# Refining a minibinder against a bacterial dehydrogenase domain

The target is a bacterial 3-hydroxyacyl-CoA dehydrogenase C-terminal domain-containing protein.

Target sequence: MKKEQSGYVLDSLLIPLLVAGLKLWANGVADAATIDKTWMIATGSPFGPMAILDKNGMKTNYNIFNELAKTDPSLQQPAEKLKAELVDTNKLGEATGEGFYQYPNPAYLAKDFLSLSD

Starting minibinder: MSFKELLKKLIDLSEEIFDKGKKEFDKIRKKIIKVLKKLAKKTKKKNKIVYVAVMMLLKIFEDFPDNPEFVIFILKQFYKFFKKLKN

Modelled complex:
């Protein structure tokens, strides 16, 4: 078991963070890379919420967010955007070679990813 | 208020909510939200990383009023970042 990665990929206590990342992305506040860069710079974490979504898989993510949207209407549009842009286009995450990032060489693994450029 | 003055206020309020915890959570949370909204306006077109950090905190503070442990935990993760940024 990968204890460090379970804190970011398998830990259900991360769902509120993933919701925050999803909403920022869906509302056009920033792209996925910028959301992750911000989290990683600010906290020292080796991954951000959008990379975790790619590791989870977009069908799993959609099912979780769609269920949460039943009691939180502010998640309805973010969940449907995820479905339309990623699930329906087969950008399901690492397993399909593409999600928010391209695999096997996603931007968050690049040496200069955390450099403060525009 | 200036950007630096708003950061100082955010840091001071963060230390207050860390100390007082659940007892005064909602009162201090509302003050932090007001500061985060002002910081968002100051940074929106000037500093993308700071803007996104502020917006991430703002969403968490607004969306989870009934989970002080989570909200305080997240604020603690950003605290050092904002202290470095003030200096």

Every structure and binding outcome here is predicted by computer, not measured.

## Round 1

With M56->V + D63->S + F70->Q, predicted binding comes out far weaker than for the parent sequence, the best design so far. No reliable complex emerges. The swaps plausibly cost the binder its reach to target L24 and W39, its salt bridge to target K23 and its ring against target P16. The parent stays unchanged.

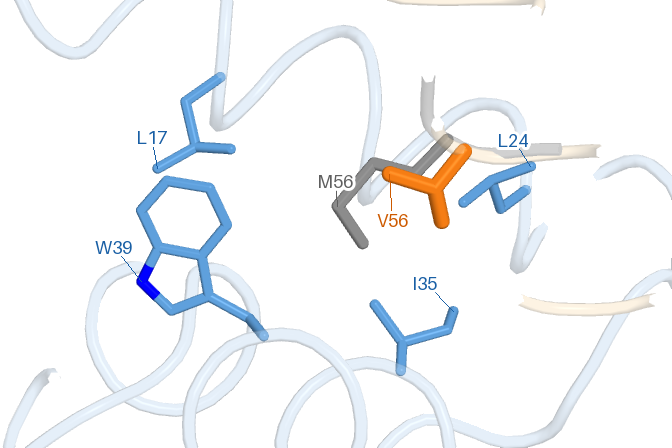
M56->V overlaid on the parent's pose, with the old side chain gray, the new one orange, and target L17, L24, I35 and W39 blue. Dashes in these pictures mark polar contacts in a single prediction; a bond that most other predictions lack is treated as absent in the text.

## Round 2

Predicted binding, given I49->F + F70->Y + I74->A, stays roughly level. Binder F49 extends from target T38 to K37 and L116, and binder Y70 adds target L13, while the small A74 loses target W39. Gains and losses may cancel, and the swaps are not kept.

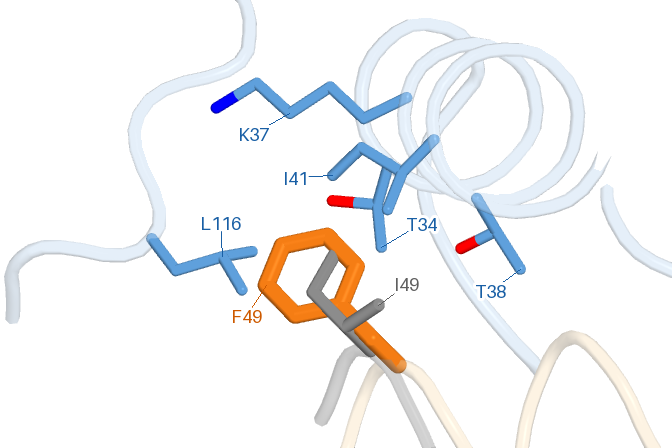
I49->F beside target K37, T38 and L116.

## Round 3

In this model, A53->V + M56->L appears to leave the binder far worse at binding, so both are dropped. The variant has no trustworthy placement. Binder A53 only grazed target T38, so valine may add awkward bulk, or branched leucine may fit target L24 and W39 less well than flexible methionine.

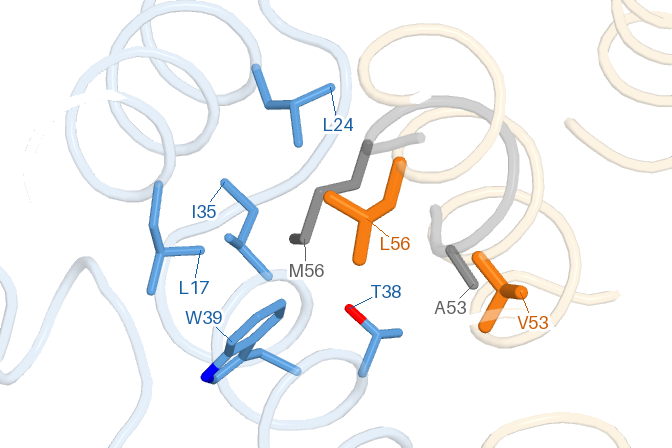
A53->V + M56->L near target L24, T38 and W39.

## Round 4

The A53->H + F64->M + F81->L change is predicted to hurt binding badly and is discarded. It removes the aromatic rings that covered target P16, I41 and A42 and puts a large residue near target T38. Without a dependable structure, any of these could be responsible.

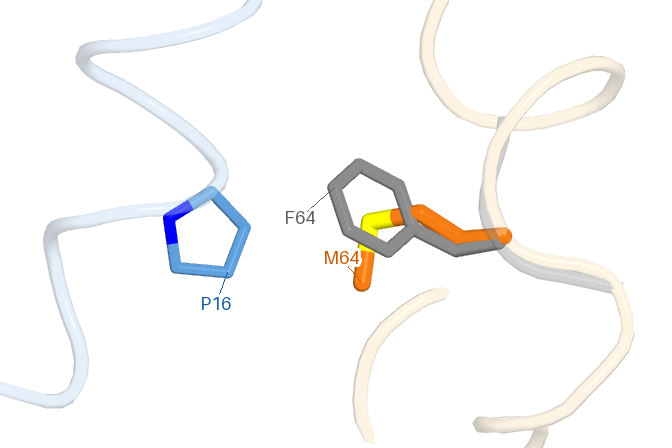
F64->M overlaid on the parent's pose beside target P16.

## Round 5

The A53->G + I60->M + F81->W variant shows improved predicted binding and becomes the parent sequence. Binder M60 reaches target L17 as well as A20, and binder W81 lays a broader ring on target I41 and A42. Glycine, like alanine, only skims target T38. Fuller hydrophobic coverage may explain the gain, though no single swap can claim it.

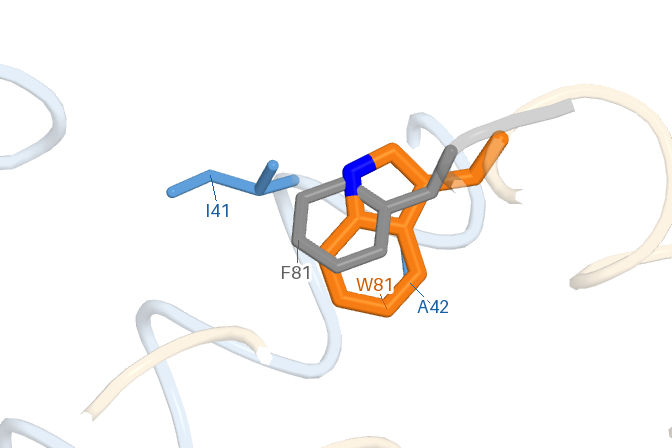
F81->W beside target I41 and A42.

## Round 6

With K48->E + W81->H, modelled binding comes out weaker than for the parent sequence, which stands. Binder K48 donated a hydrogen bond to the backbone of target V29 and lay against A30 and T34. Glutamate cannot donate that bond and keeps only target T34. Histidine still meets target I41 and A42, but with a smaller, more polar ring.

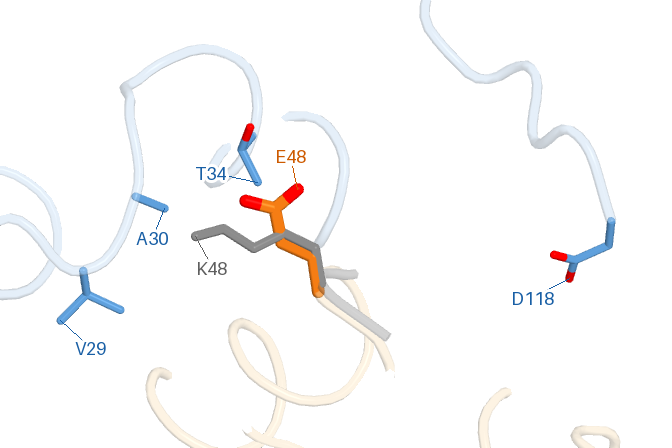
K48->E near target V29, A30, T34 and D118.

## Round 7

Given K22->E + N67->D, predicted binding rises, and both swaps join the parent sequence. Neither binder loop position holds a lasting contact with the target, before or after. Elsewhere, binder K59 settles onto target A20 and L24 as binder M60 leaves target L17 and A20. These contacts do not clearly explain the gain.

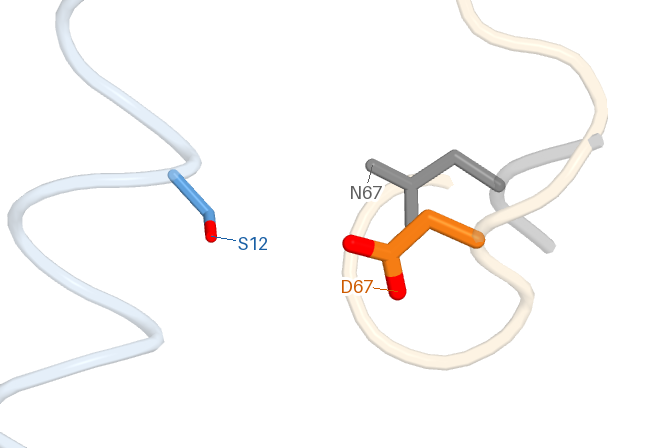
N67->D with target S12.

## Round 8

In this model, M60->I + D67->M + W81->F appears to weaken binding, so the parent is retained. Each new side chain finds a target partner: A20 for isoleucine, P16 for methionine, I41 and A42 for phenylalanine. However, binder K59 loses target A20 and L24, and binder M56 loses target T38. Those losses, or the missing loop charge, may outweigh the new packing.

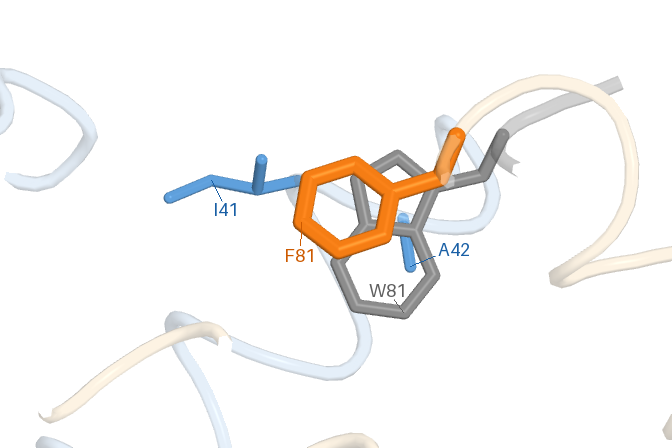
W81->F beside target I41 and A42.

## Round 9

The Y51->F + V52->L change sharply hurts computed binding and is rejected. Binder V52 nestled against target I35 and T38, whereas leucine trades I35 for A30 and T34. Binder F51 hardly reaches target V29, and binder K48 loses its hydrogen bond there. The larger leucine may be pushing this patch out of register.

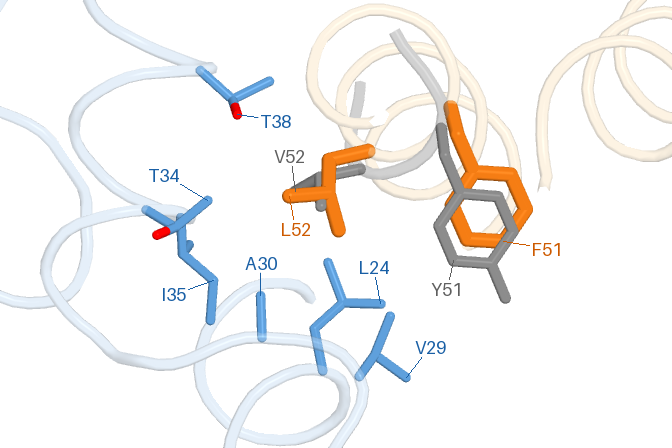
Y51->F + V52->L among target V29, A30, T34, I35 and T38.

## Round 10

The K59->I + K76->R variant shows stronger predicted binding and is the new parent sequence. Binder I59 keeps target A20 and L24 and adds K23, while binder R76 makes no persistent contact. Isoleucine is the likelier contributor, since it suits this nonpolar patch and removes a positive charge near target K23, but it is not tested alone.

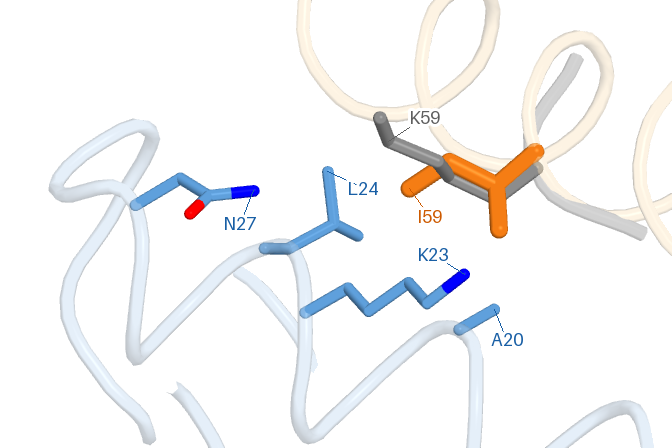
K59->I beside target A20, K23, L24 and N27.

## Round 11

With G53->A + M60->I + Q77->L, expected binding comes out about equal to that of the parent sequence, which remains in place. Binder L77 touches target W39 as well as T43, while binder I60 gives up target L17, perhaps an even exchange. Alanine brushes target T38 as lightly as glycine does.

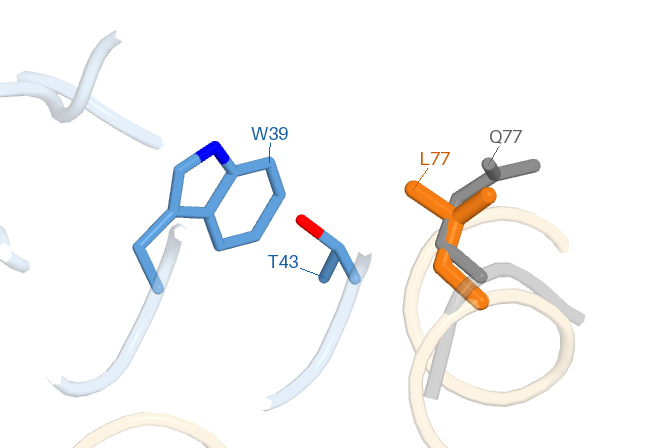
Q77->L beside target W39 and T43.

## Round 12

Given D63->E + F73->T, modelled binding holds about level, and neither swap is adopted. Binder E63 preserves the salt bridge to target K23 and adds a hydrogen bond to S74, yet remains near the target's negatively charged D72. Binder T73 still meets target L13, suggesting that a ring is optional there.

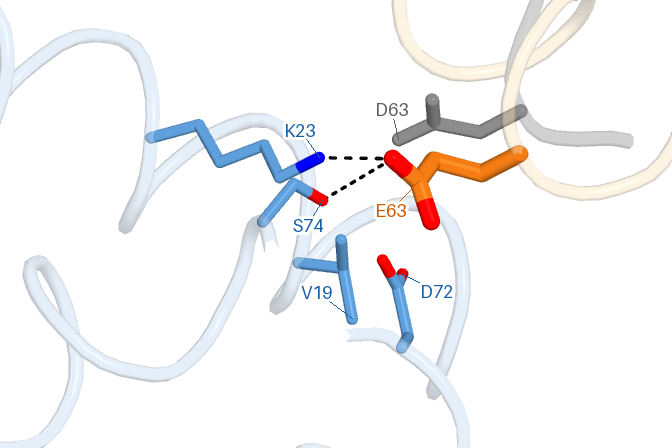
D63->E among target V19, K23, D72 and S74.

## Round 13

In this model, M60->I + Q77->L + W81->F leaves the binder neither clearly better nor worse at binding, so the parent continues. Contact with target L17 is again exchanged for W39, and phenylalanine covers target I41 and A42 as tryptophan did. Two of these swaps appeared in round 8, hinting that D67->M mattered there, although the backgrounds differ.

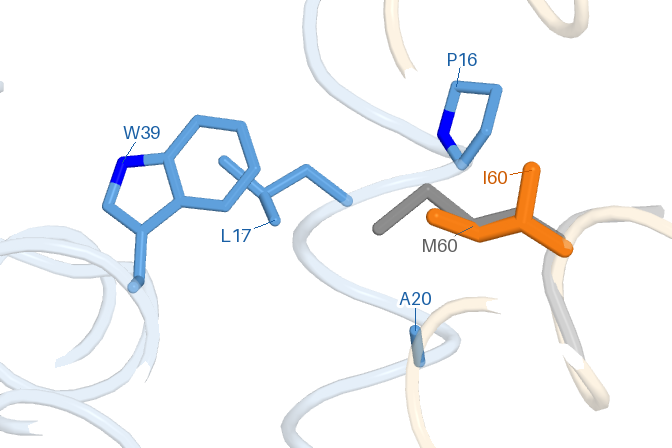
M60->I near target P16, L17, A20 and W39.

## Round 14

The V52->I + F78->W change is predicted to damage binding severely and is set aside. Binder W78 retains target W39, A42 and T43, but binder I52 slips from target I35 to A30. Binder K48 and Y51 both lose hold of target V29. The resemblance to round 9 suggests that one extra carbon at binder position 52 is too much.

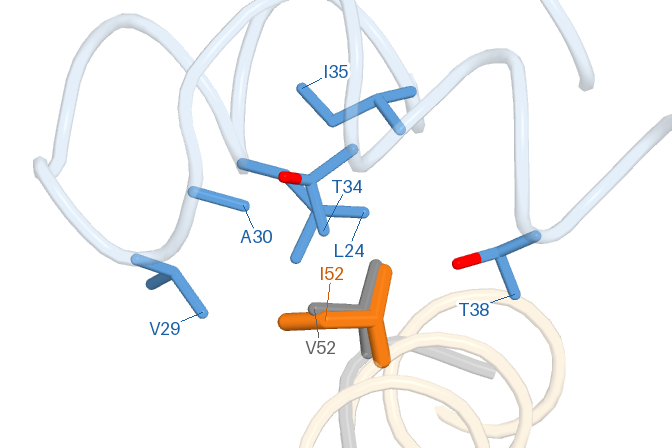
V52->I among target V29, A30, I35 and T38.

## Round 15

The Y51->R + F78->L variant shows reduced predicted binding and is not carried forward. Arginine replaces ring packing against target V29 with a hydrogen bond to its backbone. Binder L78 falls short of target W39, and binder W81 loses target I41. The polar bond apparently cannot repay the lost hydrophobic contact.

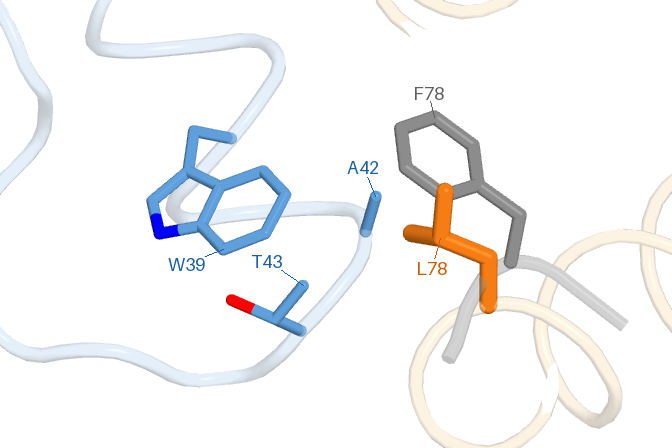
F78->L beside target W39, A42 and T43.

## Round 16

With K48->M + Y51->I, computed binding comes out far below that of the parent sequence, which is kept. No convincing bound arrangement is found. Methionine lacks the amine that bonded to target V29, and isoleucine lacks the ring that rested on it, so this loop probably loses both holds at once.

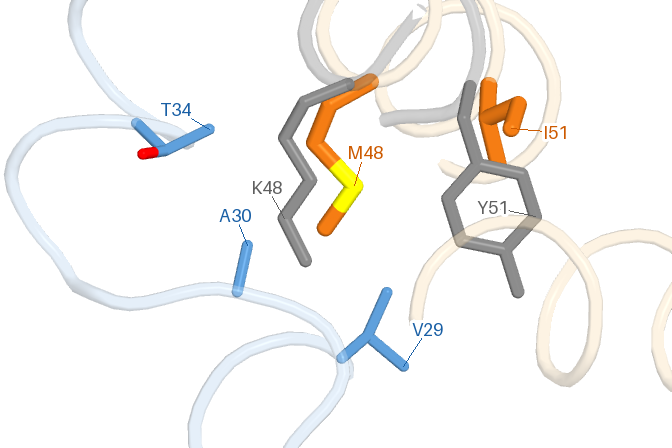
K48->M + Y51->I near target V29, A30 and T34.

## Round 17

Predicted binding, given K48->F + V52->R + F78->P, drops steeply, and the swaps are abandoned. The complex is too uncertain to read contacts from. Phenylalanine cannot hydrogen-bond to target V29, arginine would bring bulk and charge against target I35, and proline may distort the binder's fourth helix.

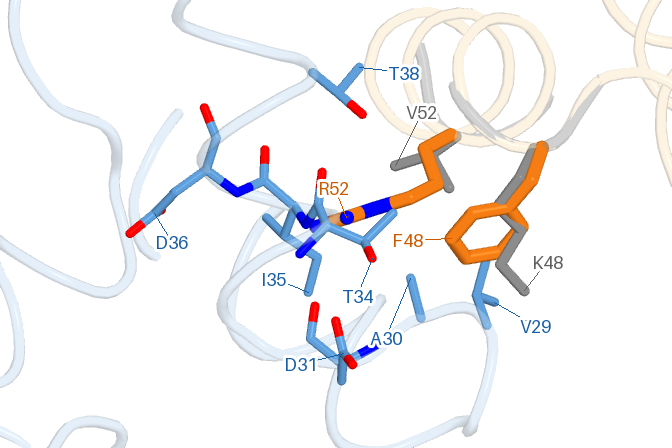
K48->F + V52->R overlaid on the parent's pose near target V29, T34, I35 and T38.

## Round 18

In this model, V52->I + W81->Y appears to make binding much poorer, leaving the parent in place. Tyrosine maintains contact with target I41 and A42. Isoleucine again loses target I35, while binder K48 and Y51 release target V29. Seeing the same disruption with a different companion swap strengthens the case against isoleucine here.

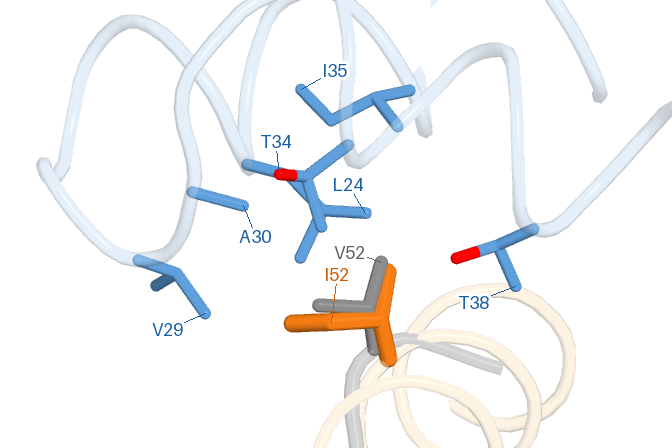
V52->I beside target V29, A30, I35 and T38.

## Round 19

The K48->R + V52->G change greatly hurts predicted binding and is not kept. Binder R48 leaves target V29, A30 and T34 for a salt bridge with D118, while glycine loses target I35 and scarcely meets T38. The new charge pair seems a poor substitute for the backbone bond and valine's packing.

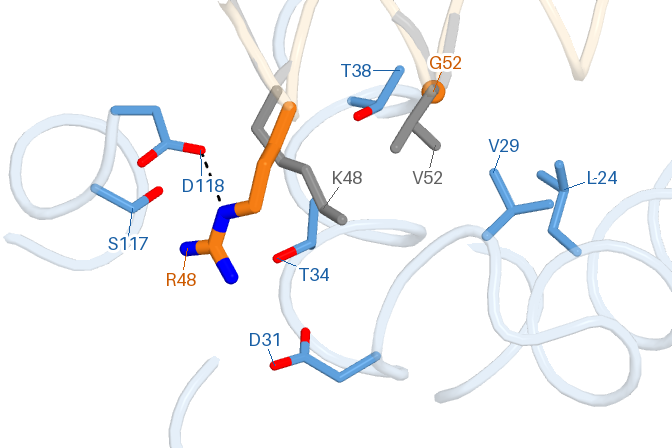
K48->R + V52->G near target V29, T34, T38 and D118.

## What this target wants from a binder

The best design is the parent sequence from round 10, carrying K22->E + A53->G + K59->I + I60->M + N67->D + K76->R + F81->W. It is predicted to bind far better than the start, with a confidently modelled interface.

Final sequence: MSFKELLKKLIDLSEEIFDKGEKEFDKIRKKIIKVLKKLAKKTKKKNKIVYVGVMMLLIMFEDFPDDPEFVIFILRQFYKWFKKLKN

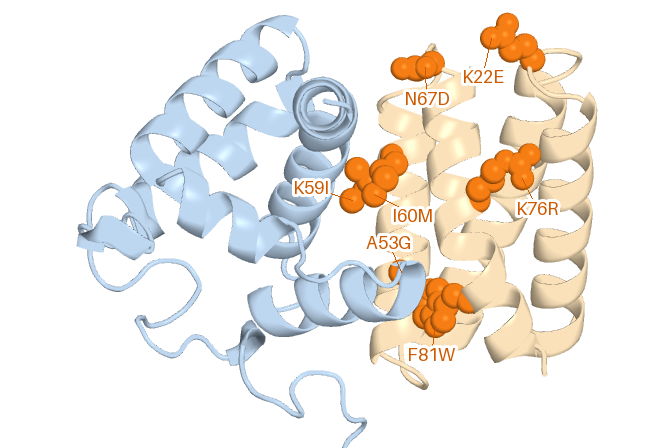
The final complex, with the target pale blue, the binder pale orange and side chains that differ from the start as orange spheres.

The predictions favor a precise fit around target V29 and I35. The binder supplies K48 for the backbone hydrogen bond, Y51 for ring packing and V52 for a snug nonpolar contact. Every variant replacing that valine fares far worse, though each carries other swaps too.

Further along, they favor hydrophobic side chains: binder M56 against target L24 and W39, and binder I59 and M60 around target A20. Binder F64 and F70 cover target P16, while aromatic rings at binder 78 and 81 span target W39, I41, A42 and T43. Either acidic residue at binder 63 can pair with target K23. Acidic residues at binder 22 and 67 are favored as a pair, for unclear reasons.

On the binder, the predictions argue against resizing position 52, giving up the K48 hydrogen bond, enlarging 53 beyond alanine, shortening M56, or stripping the ring from 64 or 78. Each of these cautions is inferred from swaps made in combination.